# Mutating a nanobody against a Spirochaetota nucleotidyl transferase domain protein

The target is a polymerase nucleotidyl transferase domain-containing protein from Spirochaetota.

Target sequence: MDINIADYSRTIKTILKHQLKTMILFGSRARGDFNPDSDYDFLIVLKHKEESLLDKIKNSQLDFLNQYDLLASCLVLDESEWKEEQKYPLGKNILKEGKIL

Starting nanobody, numbered sequentially along the chain: QVQLQESGGGLVQPGGSLRLSCAASGRTGFIYSMSWFRQAPGKEREFVATAKLLLGRTFYADSVQGRFTVSRDNAKNTVYLQMNSLKPEDTAVYYCAIKVLTGNLRSVRYWGQGTQVTVSS

The two are predicted to dock like this:
Amino acid sequence: MDINIADYSRTIKTILKHQLKTMILFGSRARGDFNPDSDYDFLIVLKHKEESLLDKIKNSQLDFLNQYDLLASCLVLDESEWKEEQKYPLGKNILKEGKIL
Amino acid sequence: QVQLQESGGGLVQPGGSLRLSCAASGRTGFIYSMSWFRQAPGKEREFVATAKLLLGRTFYADSVQGRFTVSRDNAKNTVYLQMNSLKPEDTAVYYCAIKVLTGNLRSVRYWGQGTQVTVSS
């Protein structure tokens, strides 16, 4: 596993704890067809979407960018939003290619 | 909207050099990455080089490492690709691309129209 993925996953699990329902890597980094400029695409499913949690995730993304000069692009959904997303192409692709973290 | 203007392509002999330029204009927002890609006939578009905004890091495809140098001028929103020791296999259309960071810390990519580079005897 890419050390950047492992470190970021650990950071998110630490700051969100029991509010984190699911974290999934998707996109080119999950498929393996990435290039050195590719972003990291993460799905973060929360029990409840609260402004304080969204702010913590945003700050973690800024930290990742400042540390690696690469973007951790986070799609943040609650459980009902994630169920709905699974009906559409993006959600179906995440289910097919995603790696649960 | 964003406009990308590439220039500097052309015909050059093996071992020669070319310098590509790409200027971004319009409502660019926060550009965090300026990159070069290329596409040879019958092949998929491939990554060549990138210059990152925040830390100034550069990344290169293995095939061009040591021969190509990417640089940029942040004040002009312009990226350059210095191509040295050119080989016939470098023949391709070269595309400039930028990535812009949205307020939600998501990425949007814009592409240029491309400039032809031909390396031939």
């Amino acid at each position: 596993m890419d050390i950047n993925i492992a470190d970021y996953s650990r950071t998110i699990k630490t700051i969100l704890k029991h509010q984190l329902k699911t974290m999934i890597l998707f996109g080119s980094r999950a498929r393996g067809d990435f290039n050195p400029d590719s972003d990291y695409d993460f799905l973060i499913v929360l029990k409840h979407k609260e402004e304080s949690l969204l702010d913590k995730i945003k700050n973690s993304q800024l930290d990742f960018l400042n540390q690696y000069d690469l973007l951790a692009s986070c799609l943040v959904l609650d459980e009902s939003e994630w169920k709905e997303e699974q009906k559409y192409p993006l959600g179906k692709n995440i289910l097919k290619e995603g790696k649960i973290l | 909207q964003v406009q990308l203007q590439e220039s500097g392509g052309g015909l050059v002999q093996p071992g020669g050099s070319l310098r590509l330029s790409c200027a971004a204009s319009g409502r660019t927002g926060f550009i965090y990455s300026m990159s070069w890609f290329r596409q040879a006939p019958g092949k998929e578009r491939e990554f060549v080089a990138t210059a990152k905004l925040l830390l100034g890091r550069t990344f290169y495809a293995d095939s061009v490492q040591g021969r190509f140098t990417v640089s940029r001028d942040n004040a002009k929103n312009t990226v350059y690709l210095q191509m040295n020791s050119l080989k016939p296999e470098d023949t391709a259309v070269y595309y400039c691309a930028i990535k812009v960071l949205t307020g939600n810390l998501r990425s949007v990519r814009y592409w240029g129209q491309g400039t032809q580079v031909t390396v031939s005897s």

All structures and outcomes here are model predictions, untested by experiment.

## Serine 33 to tyrosine, threonine 50 to serine, leucine 101 to methionine

All told, this mutant is predicted to bind far more weakly than the starting design. Ser33 in CDR1 and Thr50 in CDR2 originally hydrogen-bond to the target's Asp37, while Leu101 in CDR3 rests against its Leu71. No reliable pose emerges, but tyrosine may crowd the aspartate. The starting design remains the running best.

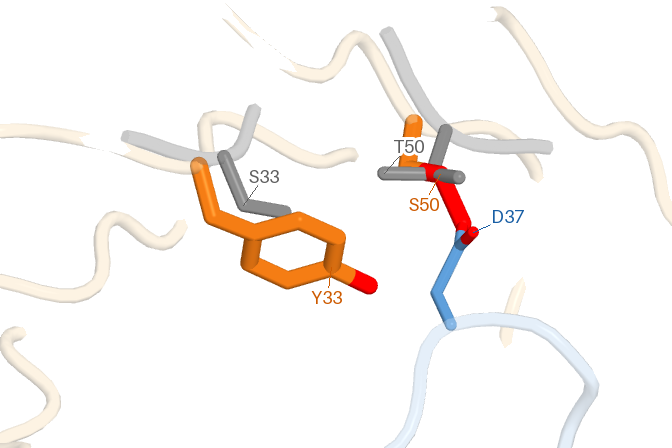
Serine 33 to tyrosine and threonine 50 to serine near Asp37, with old side chains gray, new ones orange and target residues blue. The close-ups each come from a single predicted structure, whose polar contacts are dashed; the description keeps to bonds found in a majority of the models.

## Tyrosine 32 to lysine, leucine 105 to isoleucine

The predicted effect on binding is a severe impairment. Tyr32 hydrogen-bonds to the target's Asp39 and touches its Leu71, while Leu105 lies against the helix bearing Lys58, Gln61 and Leu62. The mutant's placement is uncertain, though lysine could plausibly complement the acid without replacing the ring's packing.

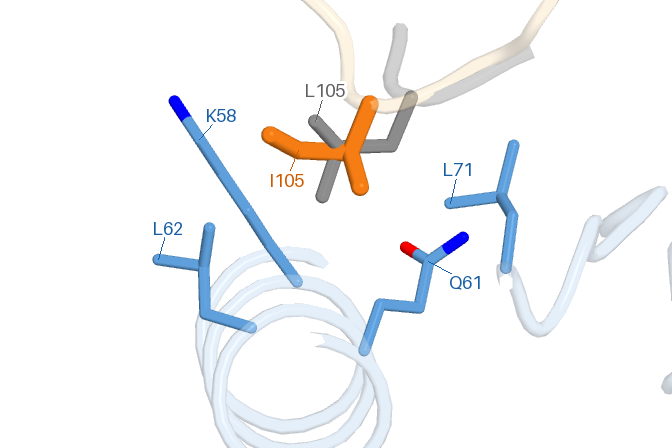
Leucine 105 to isoleucine, with the target's Lys58, Gln61, Leu62 and Leu71.

## Threonine 50 to tyrosine, glycine 103 to aspartate, leucine 105 to arginine

Under these mutations, computed affinity drops sharply, and the model cannot settle on a complex. Tyrosine may be too large for Thr50's spot beside the target's Asp37. Arginine brings positive charge toward the target's Lys58, which Gly103 only grazes.

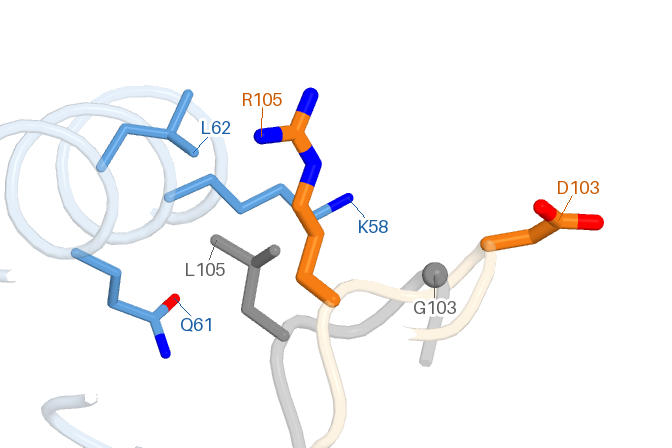
Leucine 105 to arginine and glycine 103 to aspartate, near the target's Lys58, Gln61 and Leu62.

## Leucine 55 to valine, leucine 105 to isoleucine, serine 107 to threonine

With these conservative swaps, predicted affinity falls. Val55 keeps its hold on the target's Asp69, and Thr107 still hydrogen-bonds to its Asp39. Ile105 meets the same helix residues but loses the backbone hydrogen bond to Gln61, a possible cost of branching near the main chain. The binder's Arg109 gains a salt bridge to Asp37, but the starting design stays ahead.

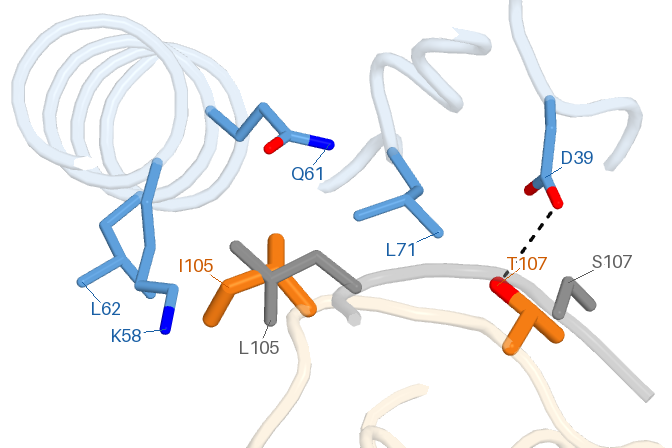
Leucine 105 to isoleucine and serine 107 to threonine, with the target's Asp39, Lys58, Gln61 and Leu62.

## Leucine 53 to arginine, glycine 103 to arginine

With both arginines in place, the binder is expected to bind better. Before and after, position 53 only brushes the target's Asp69 and position 103 its Lys58, so direct contacts explain little. The Arg109 bridge to Asp37 appears again, and extra positive charge may suit the acidic loops. This becomes the running best.

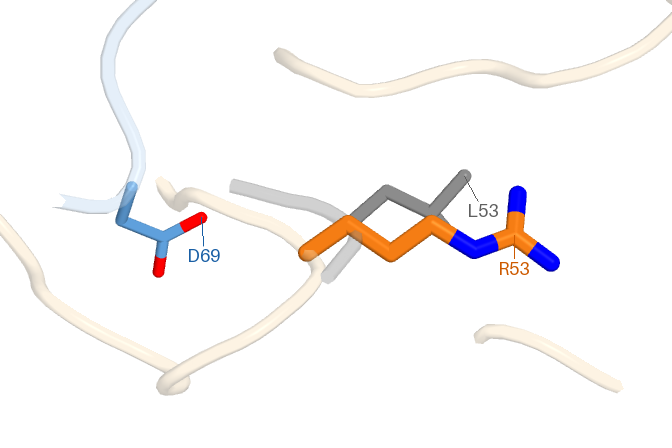
Leucine 53 to arginine beside the target's Asp69.

## Lysine 52 to serine, leucine 55 to tyrosine, serine 107 to threonine

The thing to know about this trio is that it greatly weakens the modelled interaction. In the running best, Lys52 forms a salt bridge with the target's Asp37, and both it and Leu55 lean on Asp69; Ser107 makes only glancing contact. With no dependable pose, one guess is that serine leaves a gap while tyrosine crowds the Asp69 loop.

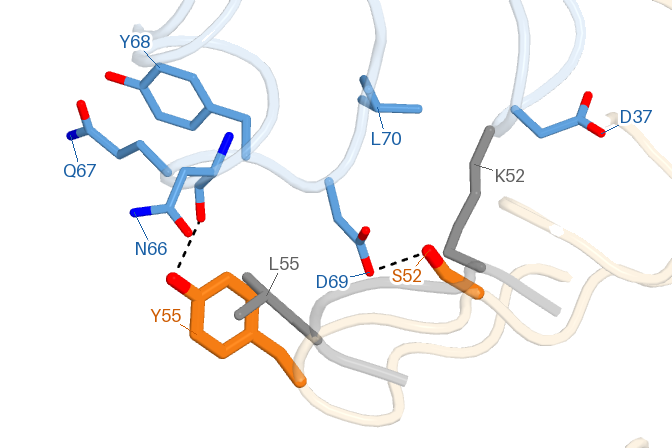
Leucine 55 to tyrosine and lysine 52 to serine, with the target's Asp37 and Asn66 through Leu70.

## Lysine 52 to tryptophan, leucine 55 to serine, asparagine 104 to aspartate

Overall, this mutant is predicted to bind more strongly. Trp52 gives up the salt bridge to the target's Asp37 but lies across Asp69 and Leu70. Ser55 keeps the backbone hydrogen bond to Asp69 and adds one from its hydroxyl. Position 104 has no lasting contact either way.

The binder's Ser33 and Thr50 lose their hydrogen bonds to Asp37, and Tyr32 shifts from the target's Leu71 to Leu65. A better fit around Asp69 may outweigh the losses. All three mutations join the running best.

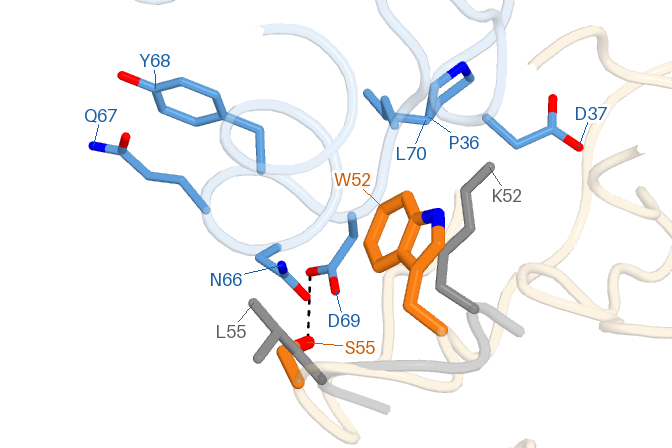
Lysine 52 to tryptophan and leucine 55 to serine, with the target's Asp37, Asp69 and Leu70.

## Tyrosine 32 to tryptophan, leucine 105 to arginine, arginine 106 to asparagine

The forecast for binding is a major impairment, with no trustworthy pose. Tryptophan lacks the hydroxyl Tyr32 offers the target's Asp39, and arginine again replaces a leucine seated on the helix. Arg106 has only marginal contact with the target's Leu71 here, making it a less obvious suspect.

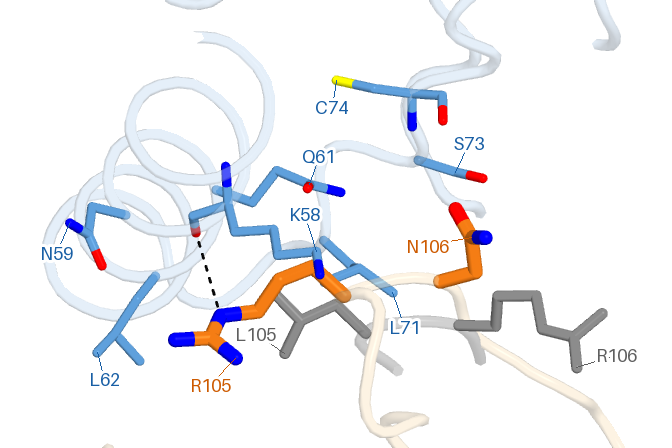
Leucine 105 to arginine and arginine 106 to asparagine, near the target's Lys58, Gln61, Leu62 and Leu71.

## Serine 55 to glutamate, leucine 101 to phenylalanine, arginine 109 to asparagine

Under this combination, predicted affinity goes down steeply. The mutant cannot be placed with confidence, but glutamate would put an acid beside the target's Asp69, where Ser55 hydrogen-bonds. Phenylalanine may fit poorly against the target's Leu71, and asparagine cannot keep Arg109's salt bridge to Asp37.

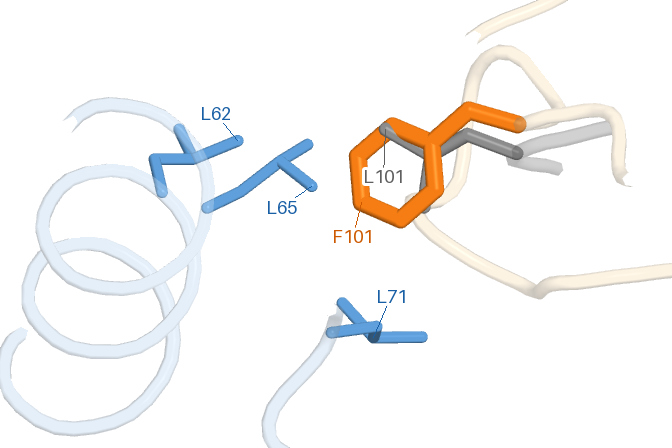
Leucine 101 to phenylalanine, laid onto the earlier design's pose, with the target's Leu62, Leu65 and Leu71.

## Tryptophan 52 to phenylalanine, leucine 101 to proline

These substitutions bring a large fall in computed affinity. Phe52 still covers the target's Asp69 and Leu70 and also reaches Asp37. Pro101, however, abandons the target's Leu71 and only skims Leu65. That lost packing, perhaps with a distorted CDR3 backbone, seems the likelier cause.

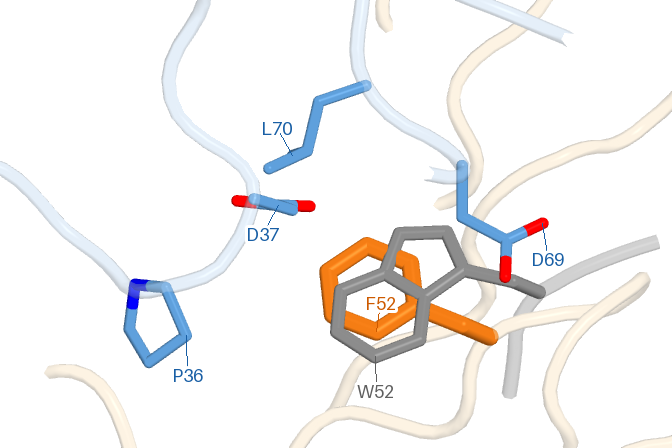
Tryptophan 52 to phenylalanine, with the target's Pro36, Asp37, Asp69 and Leu70.

## Leucine 105 to lysine, serine 107 to lysine, arginine 109 to histidine

With this set in place, the binder is expected to bind much worse. Lys107 trades a hydrogen bond to the target's Asp39 for salt bridges to Asp39 and Asp41. His109 hydrogen-bonds to Asp39 where arginine paired with Asp37. But Lys105 loses steady contact with the helix, suggesting that new charge pairs cannot make up for the leucine.

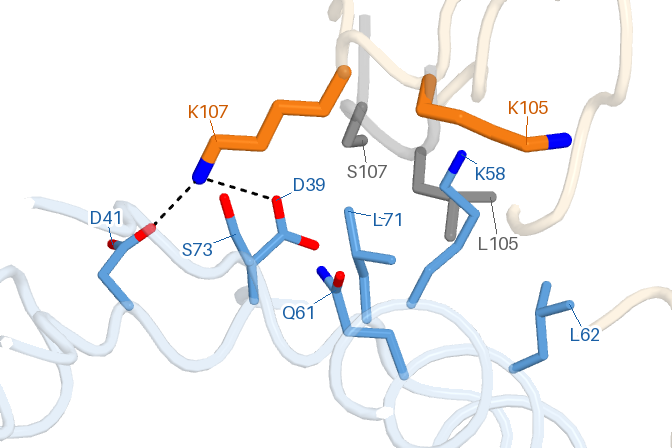
Serine 107 to lysine and leucine 105 to lysine, with the target's Asp39, Asp41, Lys58, Gln61 and Leu62.

## Valine 108 to threonine, arginine 109 to glutamate

This pair strengthens the modelled interaction. Position 108 stays clear of the target, and Glu109 replaces a salt bridge to its Asp37 with a like charge nearby, which hardly explains a gain.

The benefit may be indirect. The binder's Lys99 switches its salt bridge from Asp39 to Asp37, Tyr32 regains the target's Leu71, and Leu105 shifts from the target's Leu62 to Ile57. Both mutations are carried forward in the running best.

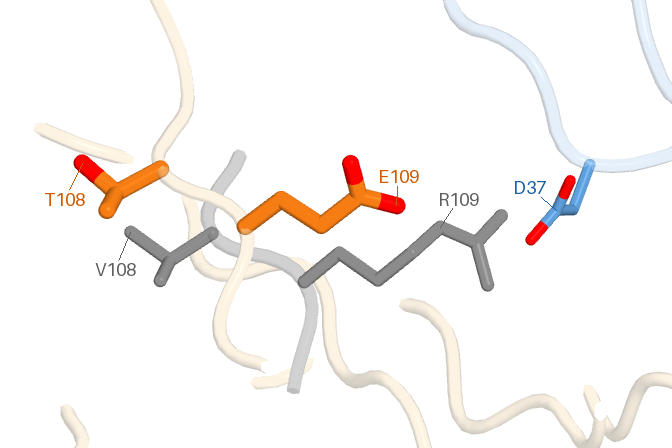
Arginine 109 to glutamate and valine 108 to threonine, with the target's Asp37.

## Tyrosine 32 to leucine, serine 55 to histidine

Taken together, these mutations are predicted to make binding far weaker. Leu32 retains the target's Leu65 but loses Leu71 and the hydrogen bond to Asp39. His55 scarcely reaches Asp69, giving up both of serine's hydrogen bonds. Either loss could matter.

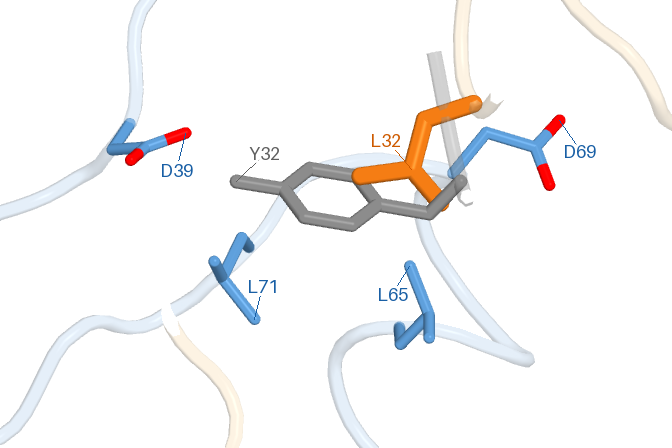
Tyrosine 32 to leucine, with the target's Asp39, Leu65, Asp69 and Leu71.

## Serine 35 to phenylalanine, leucine 101 to isoleucine

The likely effect on binding is a heavy impairment. Ile101 still meets the target's Leu71, but Phe35 presses a nonpolar ring against Asp37 where serine supplied a hydrogen bond, probably a poor exchange for a carboxylate. The binder's Arg57 also loses its salt bridge to Asp69.

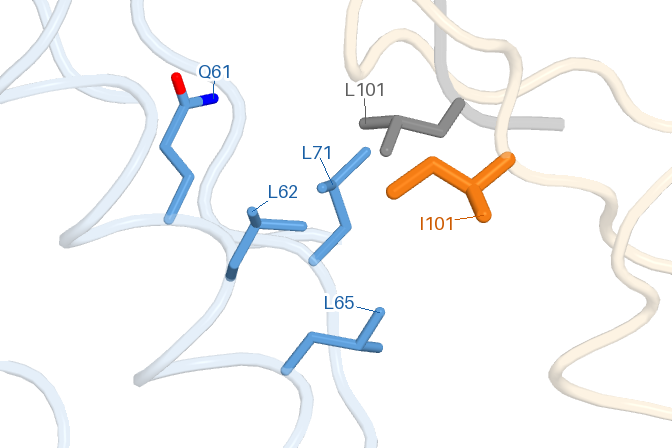
Leucine 101 to isoleucine, with the target's Gln61, Leu62, Leu65 and Leu71.

## Serine 35 to glycine, aspartate 104 to lysine

Under these two mutations, predicted affinity goes down. Position 104 just brushes the target's Cys74 either way, while Gly35 has no hydroxyl for Asp37. The binder's framework Phe47 leaves Pro36 and Asp37, and Trp52 moves from Leu70 to Leu65, suggesting that Ser35 helps hold the pose.

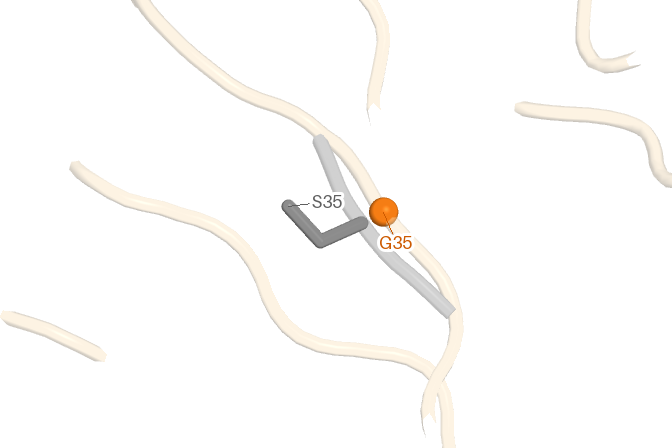
Serine 35 to glycine, with the old binder laid onto the new pose and no target residue close enough to draw.

## Tyrosine 32 to tryptophan, leucine 101 to glutamine

With these changes, computed affinity plunges and no convincing complex forms. Both original residues touch the target's Leu71. Glutamine would put a polar amide on that greasy surface, while tryptophan may be unable to reproduce tyrosine's hydrogen bond to Asp39.

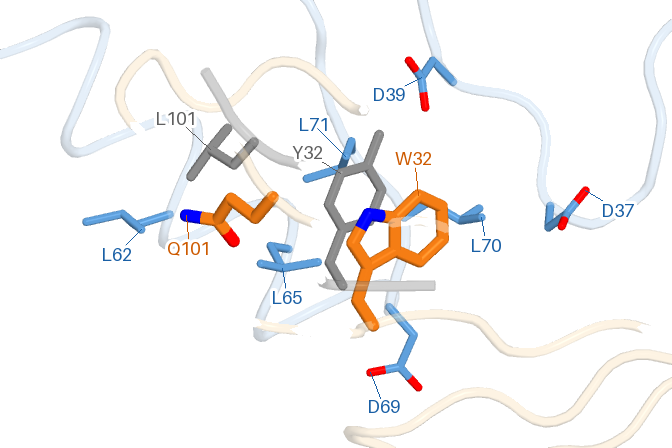
Tyrosine 32 to tryptophan and leucine 101 to glutamine, with the target's Asp39, Leu65 and Leu71.

## Phenylalanine 30 to tyrosine, leucine 101 to tyrosine

This mutant is expected to bind far worse, and its pose is unresolved. Phe30 only grazes the target's Leu65, so suspicion falls more on the bulky ring replacing Leu101 against Leu71. The running best is unchanged.

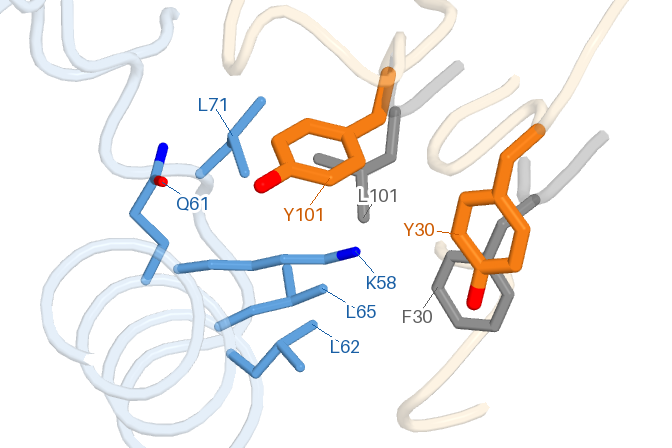
Leucine 101 to tyrosine and phenylalanine 30 to tyrosine, near the target's Leu62, Leu65 and Leu71.

## What this target wants from a binder

The best design overall carries Trp52, Arg53, Ser55, Arg103, Asp104, Thr108 and Glu109. It has a confidently modelled interface and is predicted to bind far better than the start.

Final sequence: QVQLQESGGGLVQPGGSLRLSCAASGRTGFIYSMSWFRQAPGKEREFVATAWRLSGRTFYADSVQGRFTVSRDNAKNTVYLQMNSLKPEDTAVYYCAIKVLTRDLRSTEYWGQGTQVTVSS

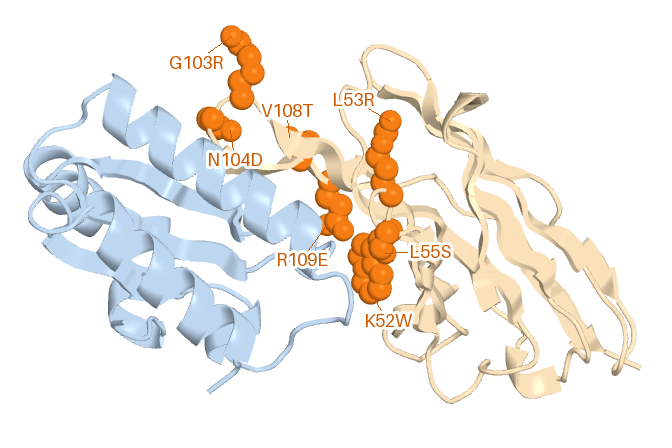
The final complex, with the target pale blue, the binder pale orange and side chains that differ from the start as orange spheres.

Because mutations always came in groups, each position's preference is an inference. At the target's Asp37 and Asp39 loop, the predictions favor hydroxyls from binder residues Tyr32, Ser35 and Ser107, a salt bridge from Lys99, and packing from Phe47, Thr50 and Phe59. Around the target's Asp69 and Leu70, they favor a broad ring at 52, a small hydrogen-bond donor at 55 and a positive partner in Arg57.

They also favor keeping leucine at 101, against the target's Leu71, and at 105, against its helix; every mutant replacing either fares worse. The binder's Leu54 covers more of that helix, and Arg106 reaches the target's Asp41, Ser73 and Leu75.

The predictions argue against bulky rings at 33, 35 and 50, larger side chains at 55, charge at 105 and any tested replacement of Tyr32. Salt bridges alone are a poor guide: those from positions 52 and 109 both disappear in mutants predicted to bind better.